Q: How does a nanobody grip a site made mostly of loops, where backbone groups, charged side chains and hydrophobic patches lie close together? The target is a DUF4399 domain-containing protein.

Its sequence is: MLSNLRNTLLKCTAAVLLCTTYGQAIALEPSKAATNAEVFFIEPKNGAEITGPVTIKFGIKNMTVIPAGVQHPYSGHHHLLIDVDKLPDLKSPIPADANHRHFGKGQTEATLELEPGEHTLQLLLGDHFHIPHDKPVLSEKITITVKAKPAAAAK

The starting nanobody is: QVQLQESGGGLVQPGSSLRLSCAASGFAFKFYNMAWVRQAPGKGPEWVSSIDGQDGLAWYATSVKGRFSISRDNPSKTLYLQMNSLRPEDSAVYYCARSETFSGVSGIDYRGQGTQVTVSS

The predicted pose of the binder on its target:
């Protein structure tokens, strides 16, 4: 009876060690957001009508803007969601495409060329791996209208 | 229609260098992350390196870090991989890939036909 318990414990210990060894492949714990962390648009305002390129200024509270790939507590870099109806999976890296732009050098503003028409914009902070924080730091969605730049005179 | 065409592979000796190129078309190249993925015979695909299209930041698999350098030229829609200090274990078909993510194979949505790299004495 004791030998069976020892063998069972050894098997469980070895299985736990093996599972722990393999199960300890990079555990992606969510990066922590500070209490009352916020991101918001300083510019443009919701409902803005803009002719030509869109200048966007990113606001942040209670988090620090740092470059992608640099790990630091309560820090991240801006991602801009353009015409994104459903948020991406908040436990995975934020996508990178024409509708999911990011500013991984720690930029706090950008100027974008957007097609004429109505666009929605929303900010989402990403950590050093471009993954949203445990409490996602996400702005309200704003709507803007982009008007085509008048054609320059031929002369 | 997304097109990716790799070139620059070949047969080289250990310690040699090669530069791979990938011509891209059919999408707004500058907004997408690009990657190199390699596959040796009888093995699954292995992510090698990625480069951000919007900021130019790059990431590398541990096995190639310090030896390989990824770069891109957005105006010409071209992706590059400079491979230095090549080893026999670097032998594989190298694929240019478009990615929705920043590292690993999970975000790859398109890849090219591949270019063979063989490192052998």

A: It has to match both shape and polarity, since burying a polar group without a partner is costly. All structures and outcomes here are model predictions rather than experimental measurements. Numbering runs sequentially along each chain, without an antibody scheme.

Q: What does Phe31→Ile do in the binder's CDR1?

A: It is predicted to be neutral, so the starting design remains the current lead. Phe31 rests against target Ala98 and Arg101, while isoleucine meets Asp97 and Arg101. Binder Gln54 loses its contact with target Arg101 and its hydrogen bond to the His102 backbone, with no evident net cost.

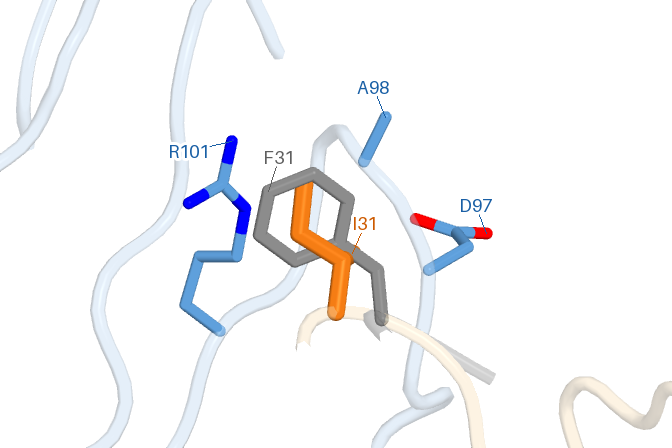
Phe31→Ile beside target Asp97, Ala98 and Arg101, with the old side chain gray, the new one orange and target residues blue. Here and below, any dashes link polar atoms that lie close in one sampled model; the description keeps to bonds found in a majority of the models.

Q: And Phe31→Trp?

A: This design ranks higher and becomes the current lead. Tryptophan keeps target Arg101, reaches Phe103 and Leu112, and forms a backbone-to-backbone hydrogen bond with Asp97. Binder Gln54 loses the same contacts as with isoleucine, so the gain plausibly comes from the larger ring covering hydrophobic surface.

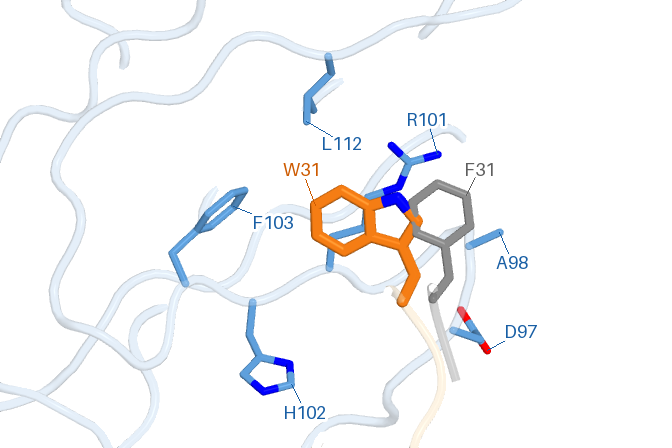
Phe31→Trp with target Asp97, Arg101, Phe103 and Leu112.

Q: What about Asp52→Asn in CDR2?

A: Predicted affinity is far lower. Asp52 hydrogen-bonds to target His102, whereas the asparagine design has no reliable modelled placement. The side chains are similar in size, which suggests that the histidine favors a carboxylate partner.

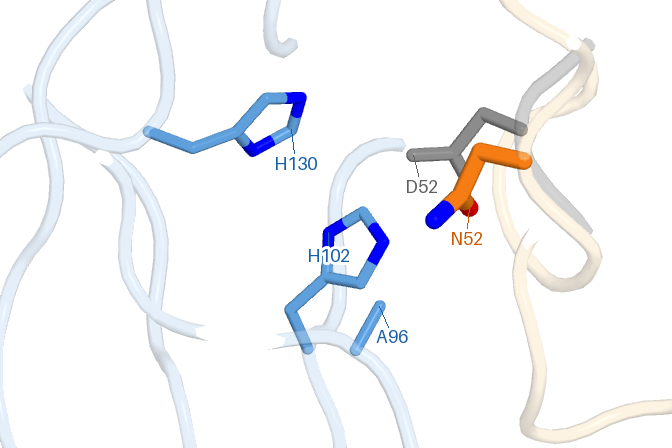
Asp52→Asn with target Ala96, His102 and His130.

Q: How does Gln54→His fare in the same loop?

A: It ranks far lower. Gln54 lies against target His102, and a stiffer ring may fit there poorly, though the new complex is too uncertain to show it.

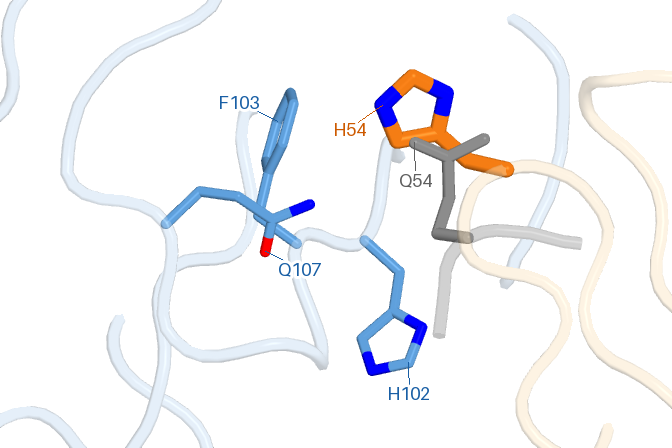
Gln54→His near target His102, Phe103 and Gln107.

Q: What happens with Ser99→Asp in CDR3?

A: The substitution is predicted to be strongly deleterious. Ser99 only grazes target Ala96, and the variant cannot be placed reliably, so contacts leave the result unexplained.

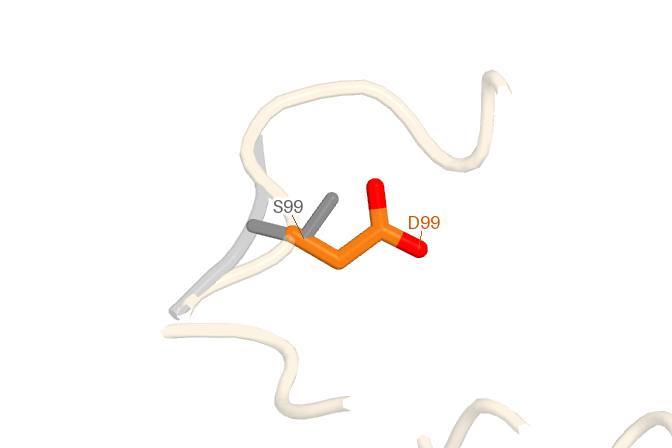
Ser99→Asp laid onto the earlier design's pose, with no target residue close enough to draw.

Q: Suppose Tyr32→Arg, Asp55→Ile and Leu57→Lys come together?

A: They are predicted to diminish binding sharply. In the current lead, Tyr32 contacts target Asp97 and Ala98, Asp55 meets target Gly104, and Leu57 touches target Ala68. No dependable arrangement emerges afterward. Altered packing or the more positive charge could be responsible, but no single substitution can be blamed.

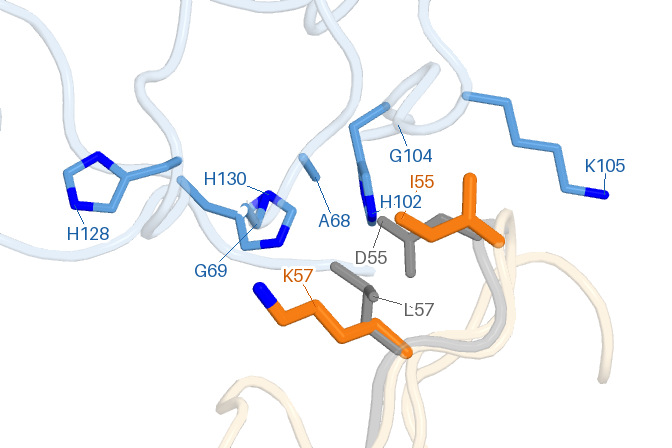
Asp55→Ile and Leu57→Lys laid onto the earlier design's pose, near target Ala68, Gly69, Gly104 and Lys105.

Q: What does Glu100→Ser do in CDR3?

A: The modelled interface improves greatly, and this becomes the current lead. Both residues hydrogen-bond through their backbone to that of target Ala96, but glutamate also puts a negative charge near target Asp97. Serine probably relieves that repulsion. Binder Asp52 also gains a hydrogen bond to target His130, and binder Asp55 a contact with target Ala68.

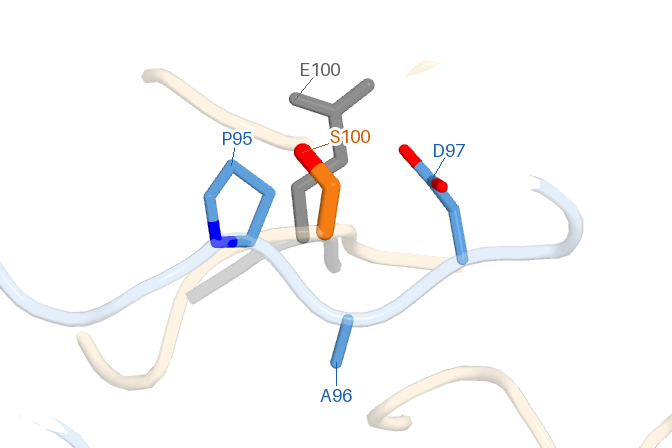
Glu100→Ser beside target Pro95, Ala96 and Asp97.

Q: How about Trp31→Gln, Ser100→Tyr and Phe102→Gly in the binder?

A: That design ranks far lower and has no trustworthy pose. It removes the tryptophan ring from target Arg101, Phe103 and Leu112 and the phenylalanine ring from target Pro93 and His130, while adding bulk near target Ala96. Any of these could contribute.

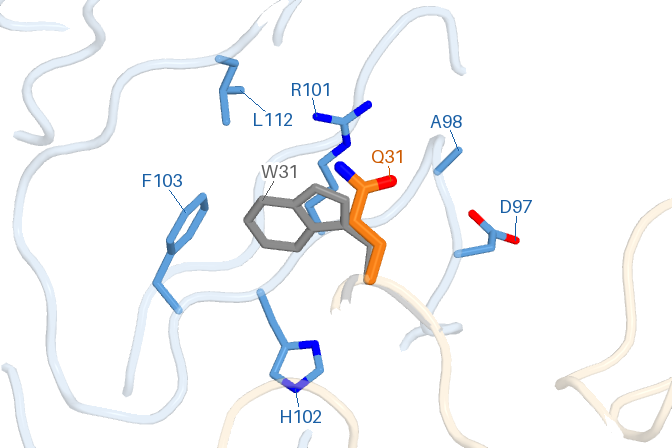
Trp31→Gln laid onto the earlier design's pose, with target Asp97, Arg101, Phe103 and Leu112.

Q: And Ala28→Asp, Gln54→Asp and Val105→Leu?

A: The combination is predicted to be beneficial, and all three pass into the current lead. Where Gln54 simply touches target His102, Asp54 also meets Phe103 and hydrogen-bonds to Gln107 and the Gly104 backbone. Binder Phe102 gains contact with target His102, while the recently added contacts of binder Asp52 and Asp55 disappear. Binder positions 28 and 105 make no persistent target contact before or after, so Asp54 is the likeliest contributor, though this design does not isolate it.

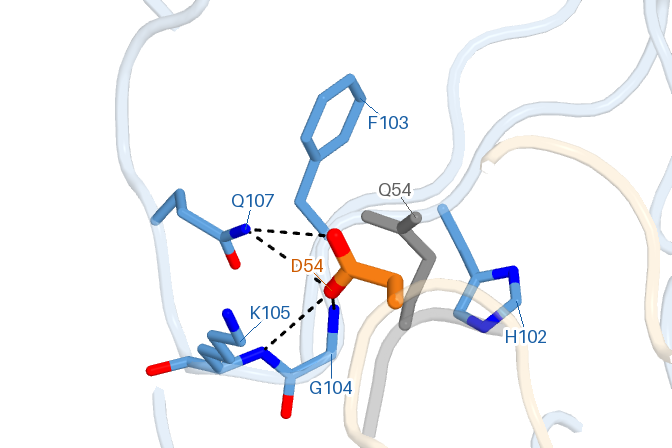
Gln54→Asp among target His102, Phe103, Gly104 and Gln107.

Q: What follows from Tyr32→Gly, Asp55→Glu and Phe102→Leu?

A: Predicted affinity is much lower, and the binder's position becomes uncertain. The substitutions remove the ring beside target Asp97 and Ala98, lengthen the acid beside Gly104, and replace the ring against Pro93, His102 and His130. Lost aromatic packing is a plausible cause, but the effects cannot be separated.

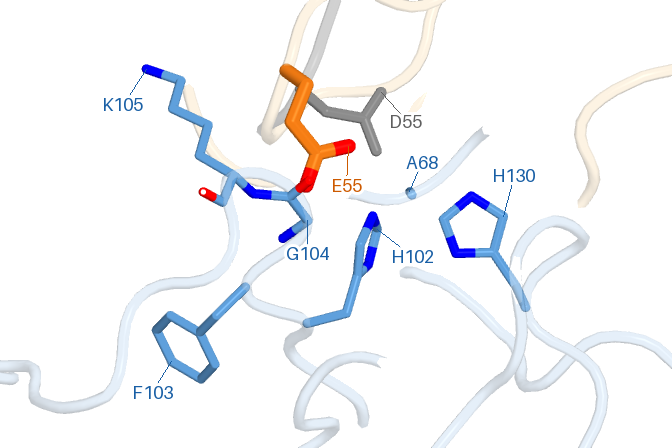
Asp55→Glu laid onto the earlier design's pose, near target Ala68, Gly104 and Lys105.

Q: What about Asn33→Met in CDR1?

A: The modelled interface deteriorates badly. Asparagine only brushes target Ala96, while methionine settles against it, and binder Asp55 and Leu57 gain contacts with target Ala68 and Gly69, respectively. However, binder Phe102 loses target His102. The longer side chain may shift the loops, so added contact need not mean a better fit.

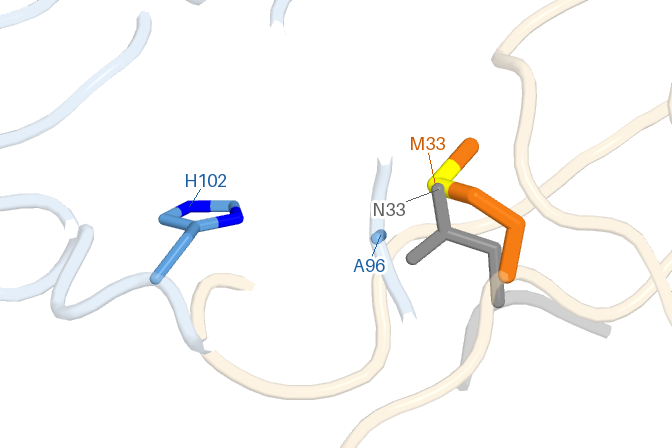
Asn33→Met with target Ala96 and His102.

Q: How do Tyr32→Ile, Asp54→Asn and Asp55→Val fare together?

A: They rank far lower, with no convincing bound arrangement. The binder gives up its ring against target Asp97 and Ala98 along with the carboxylates near target Gly104, and each substitution's share is unknown.

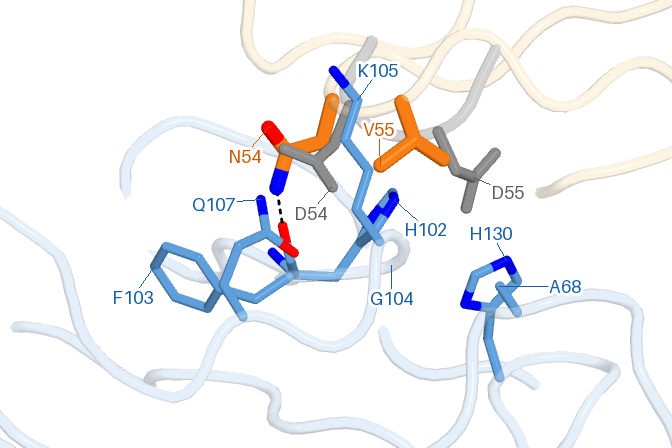
Asp54→Asn and Asp55→Val near target His102, Phe103, Gly104 and Gln107.

Q: What does Ser100→Gly do?

A: It is predicted to diminish binding greatly. The backbone hydrogen bond to target Ala96 survives, so contacts do not explain the drop. Glycine avoids charge repulsion just as serine does, but it may leave CDR3 too flexible.

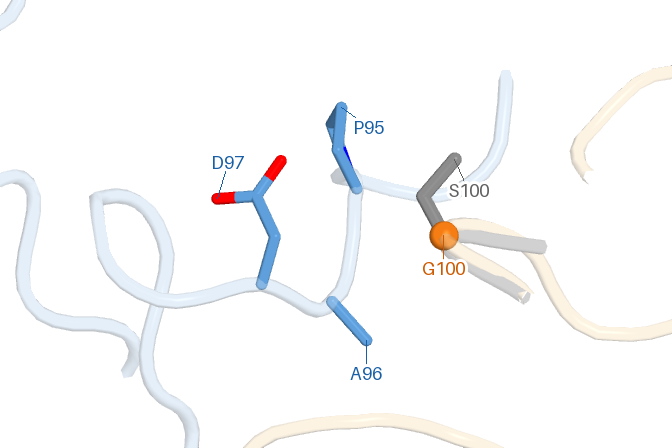
Ser100→Gly beside target Pro95, Ala96 and Asp97.

Q: And Asp54→Gly?

A: Predicted affinity is far lower. Glycine merely skims target His102, Gly104 and Lys105, losing aspartate's packing and its hydrogen bonds to Gly104 and Gln107. Binder Phe102 also loses target His102, although binder Asp55 gains target Ala68. This single substitution supports a substantial role for the Asp54 side chain.

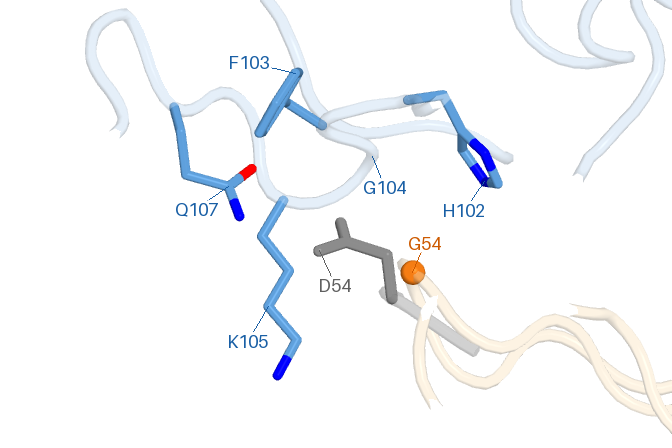
Asp54→Gly with target His102, Gly104, Lys105 and Gln107.

Q: What is the effect of Leu57→Glu in CDR2?

A: The design ranks lower. Leucine sits against target Ala68, whereas glutamate makes only glancing contact with Ala68, Gly69 and His130. A charged group probably suits alanine's methyl less well.

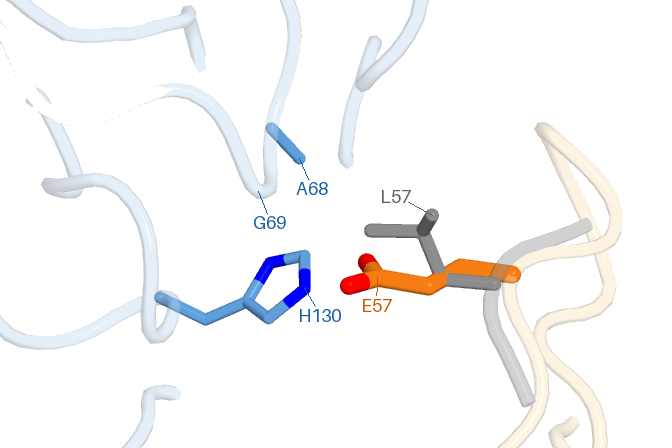
Leu57→Glu near target Ala68, Gly69 and His130.

Q: How about Asp55→Leu?

A: It is predicted to be highly deleterious. Leucine keeps the contact with target Gly104 and adds Ala68 and Lys105, so lost packing is not the explanation. Aspartate may offer a useful negative charge near that lysine, or simply fit better.

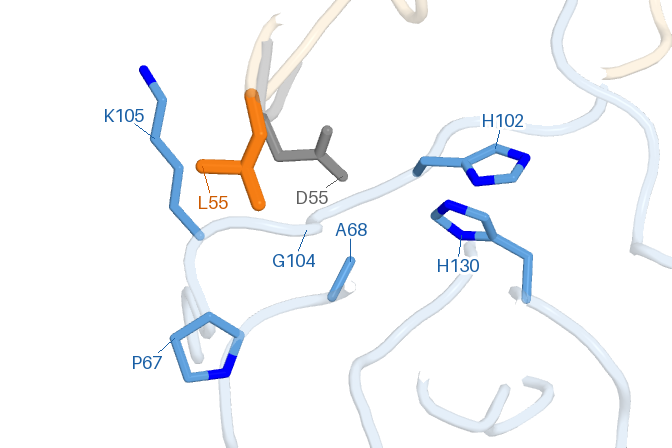
Asp55→Leu with target Ala68, Gly104 and Lys105.

Q: Which design ranks highest overall?

A: The one carrying Ala28→Asp, Phe31→Trp, Gln54→Asp, Glu100→Ser and Val105→Leu. It ranks far higher than the start, and its interface is predicted with confidence.

Its sequence is: QVQLQESGGGLVQPGSSLRLSCAASGFDFKWYNMAWVRQAPGKGPEWVSSIDGDDGLAWYATSVKGRFSISRDNPSKTLYLQMNSLRPEDSAVYYCARSSTFSGLSGIDYRGQGTQVTVSS

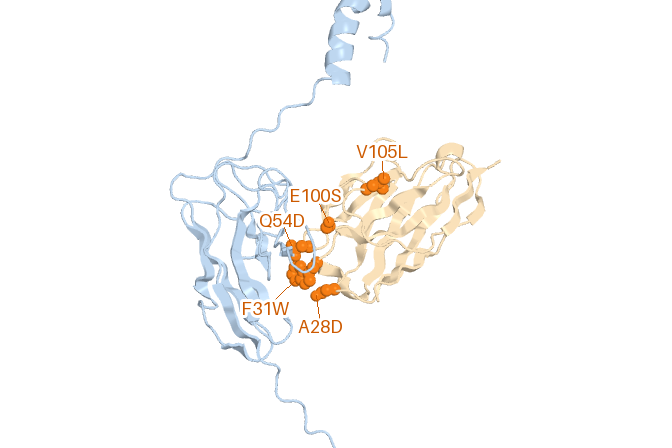
The whole final complex, with the target pale blue, the binder pale orange and side chains that differ from the start as orange spheres.

Q: What does this target want from a binder?

A: In CDR1, the predictions favor a large aromatic at 31, reaching target Arg101, Phe103 and Leu112. In CDR2, they favor short acids: Asp52 bonding to target His102, Asp54 bonding to target Gly104 and Gln107, and Asp55 beside that glycine. Nonpolar Leu57 covers target Ala68. In CDR3, they favor small, uncharged serine at 100, its backbone paired with target Ala96. Binder Tyr32 and Phe102 supply further aromatic packing, though neither is varied alone.

The predictions disfavor glutamate or glycine at binder position 100, aspartate at 99, methionine at 33 and glutamate at 57. They also argue against giving up the CDR2 aspartates, even for a side chain that touches more of the target.